# Shaping a minibinder against ribosomal protein bS6

The starting design is a helical minibinder of 69 residues that lays its fourth helix against the small ribosomal subunit protein bS6 from an unclassified Ignavibacteriota bacterium.

Target sequence: MAERRRYETTLIINAALEDQEIDAVVSKVTKYIEDNGGEVENIKNAGRRRLAYPINKKYNGCYVHIQFLASSEFQTIYNKFLILEDTILRHLNLDLPDAMIEYRKQRDLEAGKVSTEKVEEKS

Starting design: SEEAREIRREGRQILEEGGVKNAKKIIRAAREMSRAEKKRYLKVVLAAAEIEPLMEGVADQIRFIISQN

Modelled complex:
Amino acid sequence: MAERRRYETTLIINAALEDQEIDAVVSKVTKYIEDNGGEVENIKNAGRRRLAYPINKKYNGCYVHIQFLASSEFQTIYNKFLILEDTILRHLNLDLPDAMIEYRKQRDLEAGKVSTEKVEEKS
Amino acid sequence: SEEAREIRREGRQILEEGGVKNAKKIIRAAREMSRAEKKRYLKVVLAAAEIEPLMEGVADQIRFIISQN
């Protein structure tokens, strides 16, 4: 049985695209992952962000994080697929160890405490 | 300060040597460092991230590595 590892792709998508077009780019990537034996576990659209440094003379990009399971053999064809997508300005694909998920969960709970406090003030 | 200038220079050198193309090598190298060296290296990678935003993902991995020590 092929060994699957967990990965996270960070995409910086052209922010000039409409939201529907951005969703289509994300769907194309997730479909490619699943068509090649992967399993998408989580998609986080962090939204349009101002870049600390311009990419292709643009100061904004749409950040999307995709967590998925796949074989290590998939990574080569996946990287080639991402490079060919003109709407993806940059990408980074990294291993996502289980302990890092736990580390991030703790940080997300701290962010959730801040969000809960904001909701209470508003309500 | 002189150390901050050295950190920025080293961050620029990371990008000149390949940047995110070397992400896995950078992360692996961080694992082999002492705790003090890891913390300094994180600053170097963060300096690179000011120029190339995807290096933020690499920096986050180094933060994680530090948290495990």
């Amino acid at each position: 049985m092929a060994e699957r590892r967990r990965y996270e792709t960070t995409l910086i998508i052209n922010a000039a695209l409409e939201d529907q077009e951005i969703d289509a780019v994300v769907s194309k990537v997730t479909k490619y992952i699943e068509d090649n034996g992967g399993e998408v576990e989580n998609i986080k659209n962090a939204g349009r962000r101002r870049l600390a440094y311009p990419i292709n003379k643009k100061y904004n990009g749409c950040y999307v994080h995709i967590q998925f399971l796949a074989s290590s053999e998939f990574q080569t064809i996946y990287n080639k697929f991402l490079i060919l997508e003109d709407t993806i300005l940059r990408h980074l694909n990294l291993d996502l160890p289980d302990a890092m998920i736990e580390y991030r969960k703790q940080r997300d709970l701290e962010a959730g405490k801040v969000s809960t406090e904001k909701v209470e003030e508003k309500s | 300060s002189e150390e901050a200038r050295e950190i920025r220079r080293e961050g620029r050198q990371i990008l000149e040597e390949g940047g995110v193309k070397n992400a896995k090598k950078i992360i692996r190298a961080a694992r082999e460092m002492s705790r003090a060296e890891k913390k300094r290296y994180l600053k170097v990678v963060l300096a690179a991230a000011e120029i190339e935003p995807l290096m933020e993902g690499v920096a986050d991995q180094i933060r994680f590595i530090i948290s495990q020590n």

All structures and outcomes described here come from computational predictions assessed at the interface, not from measurements.

Near the start of helix 4, binder L54 rests on the target's strands, flanked by salt bridges from binder E52 and E56 to target R90 and R49. Farther along, binder D60, F64 and S67 meet the target helix that carries M100 and Y103. From helix 2, binder I27 reaches target L94.

Each round makes one change to the baseline, the best design so far. A change is carried forward only if it improves predicted binding.

## Along the target helix

Round 1 makes S67Y near the binder's C-terminus, where serine lies against target Y103. After this change, the predicted affinity is about the same. The tyrosine also rests on Y103, so the larger ring seems to add little to an existing contact.

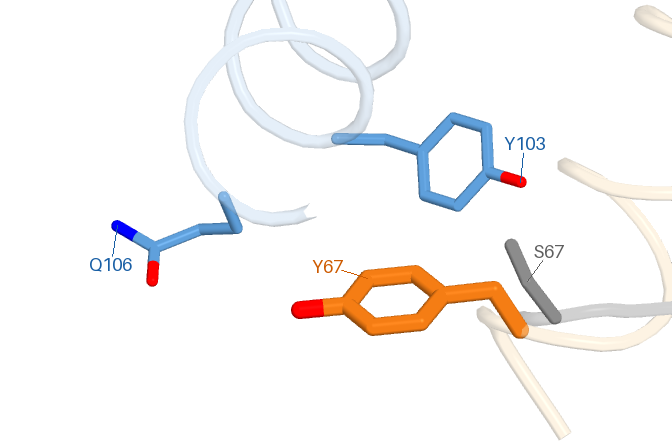
S67Y beside target Y103 and Q106, with the old side chain in gray, the new one in orange and target residues in blue. Only one of the repeated predictions is pictured each time, with dashes for its possible hydrogen bonds; the text counts only contacts that most of the models share.

Round 2 tries D60T. The aspartate touches target M100 and forms salt bridges with target R104 and R107. Swapped into the baseline, the change impairs modelled binding. Threonine still reaches M100, but it has no charge to pair with the arginines, which probably accounts for the loss.

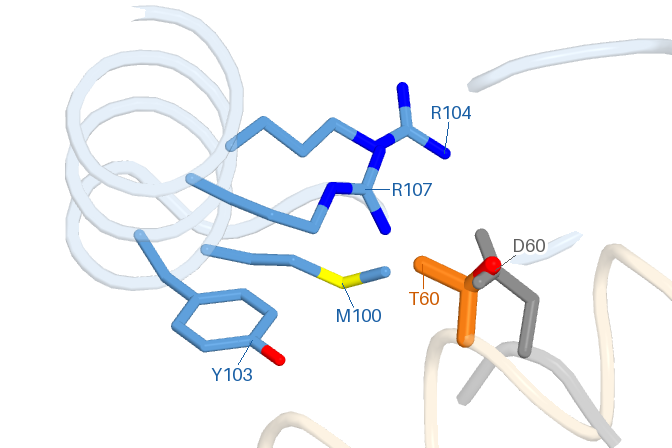
D60T with target M100, Y103, R104 and R107.

## On the face of the strands

In round 3, L54R replaces a leucine nestled among target T10, I12, R90, H91 and L92. From what the model says, L54R likely diminishes binding. The arginine hydrogen bonds to the H91 backbone but gives up T10 and I12, and binder E52 loses its salt bridge to R90. Placing a positive charge beside R90, at the expense of nonpolar packing, appears to cost more than the hydrogen bond returns.

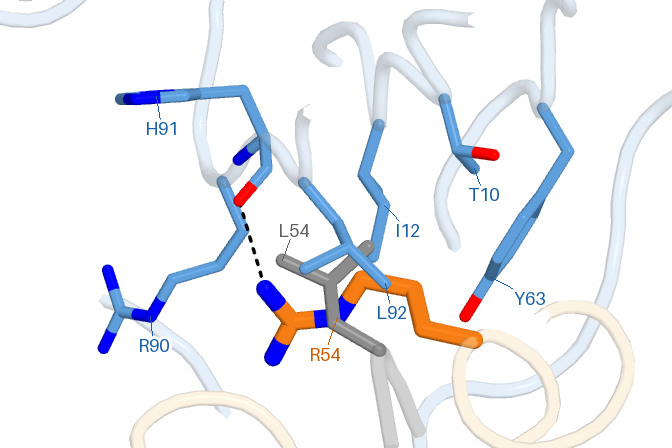
L54R among target T10, I12, Y63, R90, H91 and L92.

Round 4 turns to helix 2 with I27S, where isoleucine leans on target L94. The variant is expected to bind the target less well. Serine makes no lasting contact with the target, and is presumably too short and polar to cover the leucine.

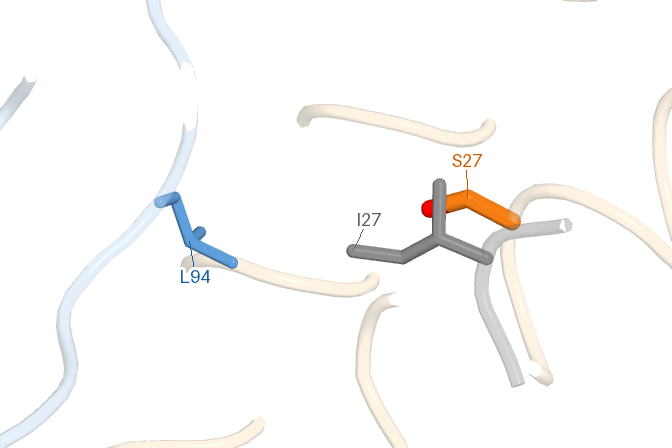
I27S opposite target L94.

Round 5 introduces G57F at a glycine that only grazes target L92 and L94. With G57F, the design is predicted to rank alongside the baseline. The ring reaches target T10, Y63 and H65, and binder E52 gains a hydrogen bond to target Y53. The contacts do not explain why these additions bring no benefit.

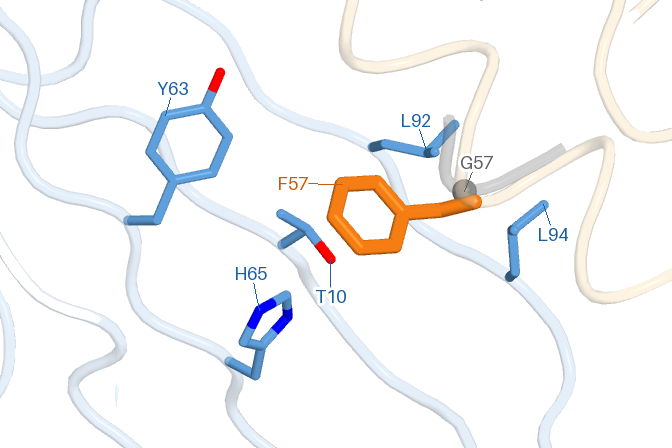
G57F with target T10, Y63, H65, L92 and L94.

Round 6 makes V58Y next door, where valine likewise just brushes target L92 and L94. After V58Y, the computed affinity is much lower. The tyrosine presses on both leucines, but the binder shifts, separating its I27 from target L94 and its I51 from target Y53. The likely reading is that the ring does not fit in the available space and acts as a wedge.

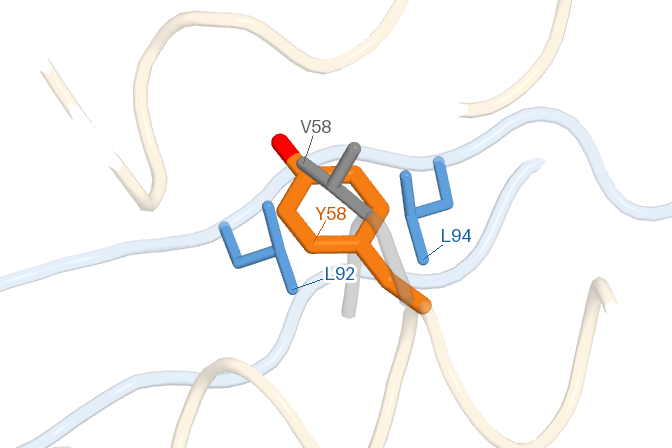
V58Y beside target L92 and L94.

## At either end of helix 4

Round 7 applies E52D in the loop leading into helix 4, where glutamate forms a salt bridge with target R90. Placed in the baseline, the change boosts predicted binding, and it is carried forward. Aspartate keeps the same salt bridge with a side chain one methylene shorter. It may give up less freedom of movement on pairing with the arginine, though the contacts alone do not show the cause.

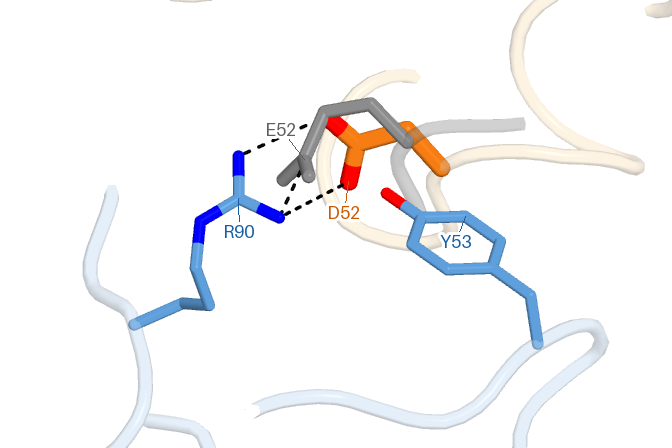
E52D with target Y53 and R90.

Round 8 tests F64I, at a phenylalanine lying across target A99, M100 and Y103. According to the model, F64I likely weakens binding severely. Isoleucine touches the same residues, but binder S67 loses contact with Y103. A branched side chain probably cannot cover this helical surface as a flat ring does, even with the same neighbors.

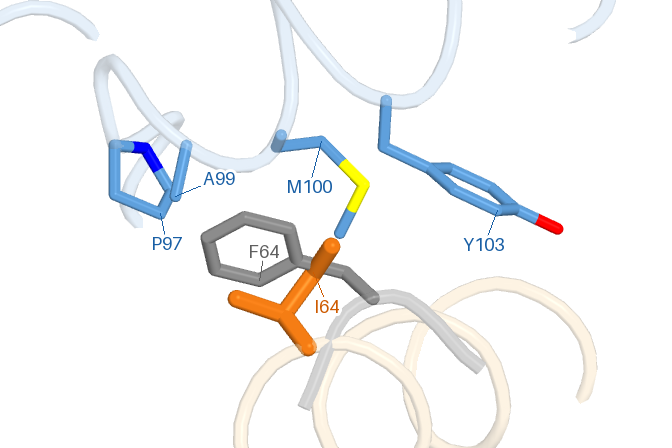
F64I against target P97, A99, M100 and Y103.

Round 9 brings L54F to the leucine seated on target T10, I12, R90, H91 and L92. The variant is predicted to bind far worse. Phenylalanine retains all those partners, so lost contacts are not the explanation. Taken with L54R, the result suggests that the site selects for leucine's size and shape as well as its nonpolar character.

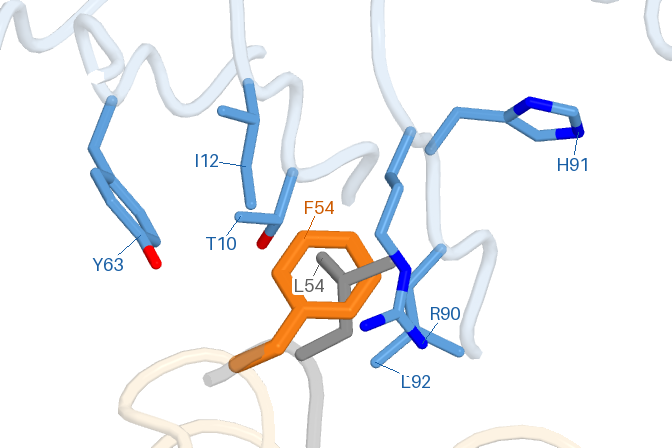
L54F among target T10, I12, Y63, R90, H91 and L92.

## The charged and polar contacts

Round 10 makes D60E, lengthening the acid that touches target M100 and pairs with target R104 and R107. With D60E, the design ranks above the baseline in predicted binding, and the change joins E52D. Glutamate keeps those contacts, although it comes near the like charge of target E8. Elsewhere, binder E50 gains a backbone hydrogen bond to target R50. The extra reach may let the salt bridges form while the binder settles more comfortably.

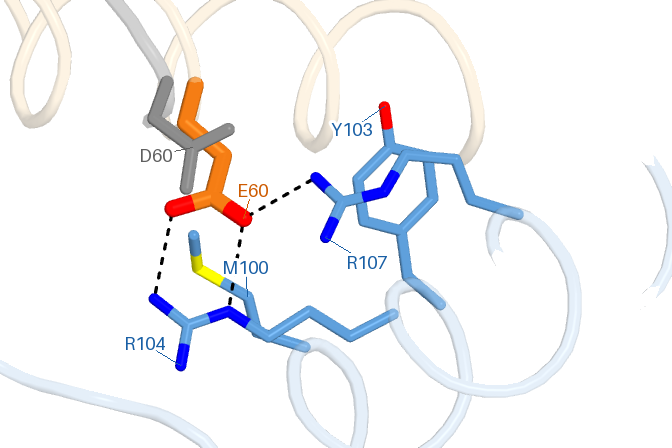
D60E with target M100, Y103, R104 and R107.

Round 11 tries E50Y in helix 3, at the glutamate making that backbone hydrogen bond to target R50. After E50Y, the modelled affinity is essentially unchanged. Tyrosine preserves the bond, which is reasonable for an interaction made through the main chain.

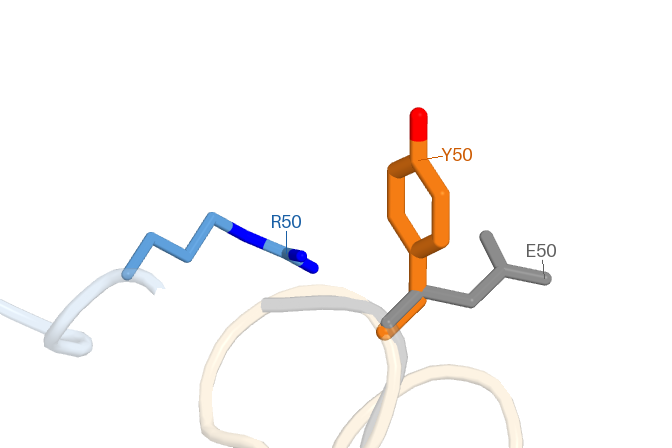
E50Y beside target R50.

Round 12 makes D52E, restoring the original residue where aspartate now touches target A52 and pairs with target R90. Introduced into the baseline, the change impairs predicted binding. Glutamate keeps the salt bridge and lies against R90, and binder L54 gains contact with target H91. However, the A52 contact goes, as do the links from binder E50 to target R50 and from binder R63 to target Y103. In agreement with round 7, the shorter acid seems to suit this loop, and D52 stays.

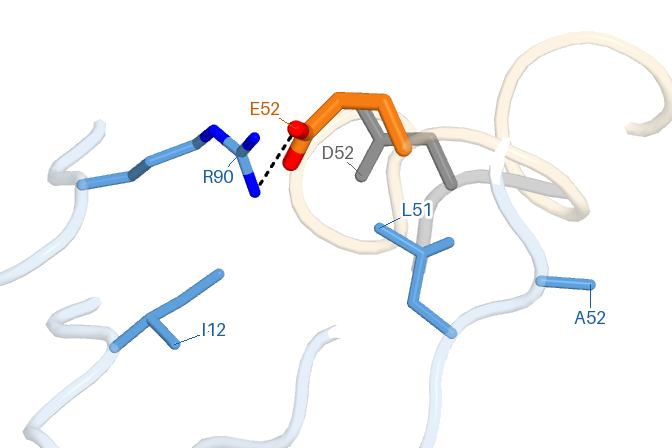
D52E with target I12, L51, A52 and R90.

Round 13 examines Q61H. The glutamine hydrogen bonds to the backbone of target D95 and touches target M100. The model suggests that Q61H has little or no effect on binding. Histidine does both jobs and also meets target L94, while binder R63 leaves target Y103. It appears to be a workable substitute with no net advantage.

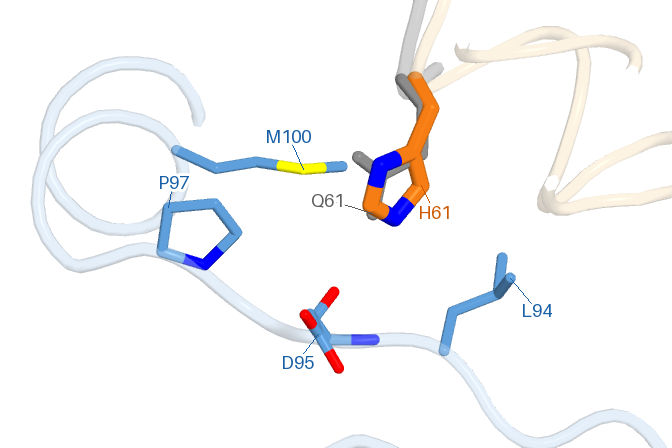
Q61H with target L94, D95, P97 and M100.

## Around the junction of helices 3 and 4

Round 14 makes M55F at a methionine with no persistent target contact. The variant is expected to bind about as well as the baseline. Phenylalanine does not engage the target either, which probably explains the indifference. The contact between binder R63 and target Y103 again disappears without evident cost.

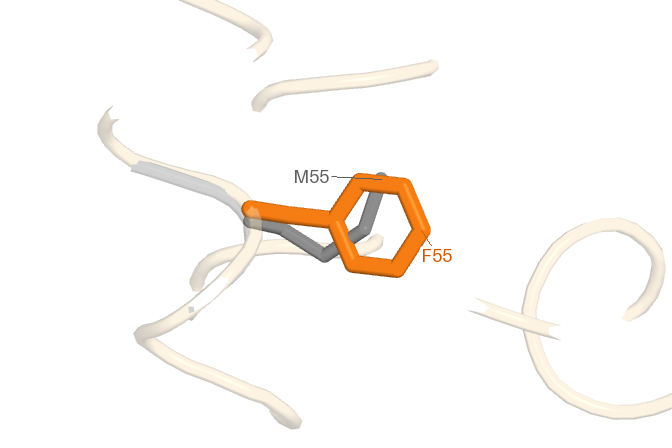
M55F, with no target residue near enough to be drawn.

Round 15 tries G57V, where glycine now only skims target L94. With G57V, the design sits level with the baseline in predicted binding. Valine meets target T10 and L92, but binder E50, D52 and R63 lose their respective contacts with target R50, A52 and Y103. Gains and losses may cancel, and as with G57F, filling this space brings no clear return.

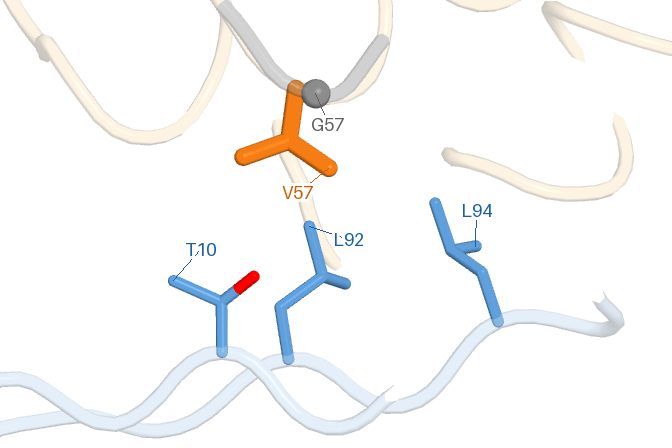
G57V with target T10, L92 and L94.

Round 16 introduces L54P at the leucine that, in this baseline, rests on target T10, I12 and R90. After L54P, the predicted affinity is far lower. Proline keeps I12 and R90 but loses T10. Binder I51 picks up target Y53, while binder E50, D52 and R63 lose the same contacts as in round 15. Proline's compact ring probably underfills the site, and its constrained backbone may also alter the start of the helix.

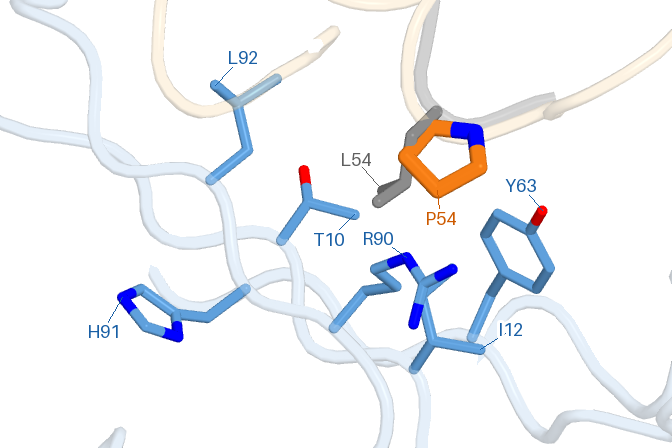
L54P among target T10, I12, Y63, R90, H91 and L92.

Round 17 reverses a charge with E50R, at the binder glutamate that has a backbone hydrogen bond to target R50. Swapped into the baseline, the change does not appreciably alter computed binding. The new arginine holds no stable contact with the target. This suggests that the hydrogen bond contributes little, and is unlikely to explain the gain in round 10.

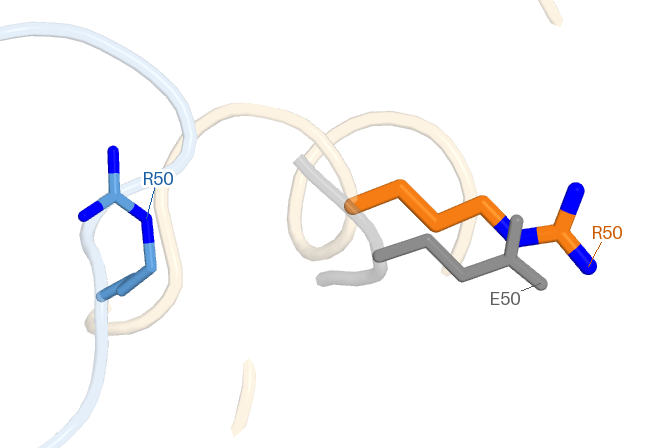
The binder's E50R change beside target R50.

Round 18 makes I51Y at the end of helix 3, where isoleucine makes only glancing contact with target R50 and A52. From what the model says, I51Y likely enhances binding, and it is kept. Tyrosine reaches I55 in a target loop, while binder D52 gains target Y59 and binder P53 gains target L51. The contacts from binder E50, D52 and R63 to target R50, A52 and Y103 are lost. The longer aromatic side chain seems to bridge a gap to the loop, giving packing that outweighs those losses.

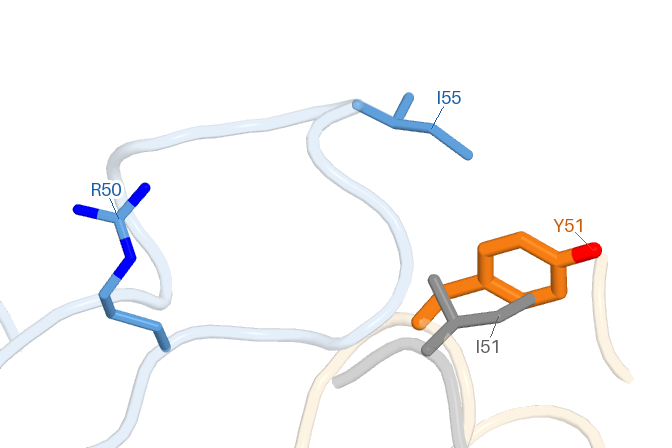
I51Y with target R50 and I55.

## The interface as a whole

The best design combines E52D, D60E and I51Y. It is predicted to bind far better than the start, and its interface is modelled with confidence.

Final design: SEEAREIRREGRQILEEGGVKNAKKIIRAAREMSRAEKKRYLKVVLAAAEYDPLMEGVAEQIRFIISQN

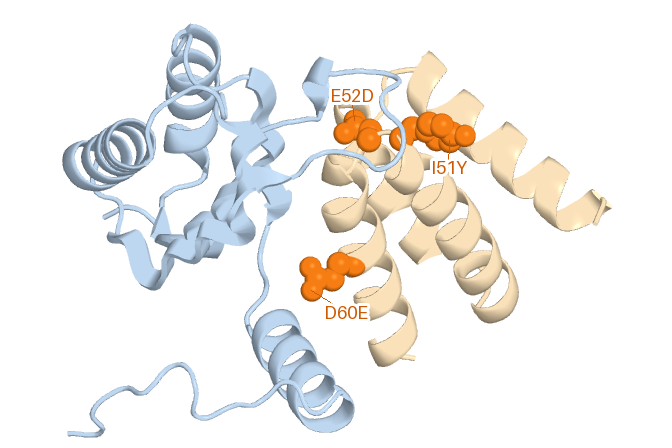
The final complex, with the target in pale blue, the binder in pale orange and the side chains that differ from the start as orange spheres.

The predictions favor a binder with closely fitted nonpolar side chains on both the strands and the helix of bS6. Binder position 54 prefers leucine over target T10, I12, R90 and L92, and position 64 prefers a phenylalanine ring to isoleucine across target A99, M100 and Y103. Isoleucine at binder position 27 covers target L94, and tyrosine at 51 extends the interface to target I55.

Around this packing, the predictions favor acids facing the target's arginines, with length suited to each site: aspartate at binder position 52 for R90, and glutamate at 60 for R104. Binder position 61 accepts glutamine or histidine, either of which bonds to the backbone of target D95. The substitutions tried at binder positions 50, 55, 57 and 67 make little predicted difference.

The changes to avoid, by these predictions, are a charged, aromatic or proline residue at binder position 54, a bulky ring at 58, a small polar residue at 27, and loss of either the charge at 60 or the ring at 64.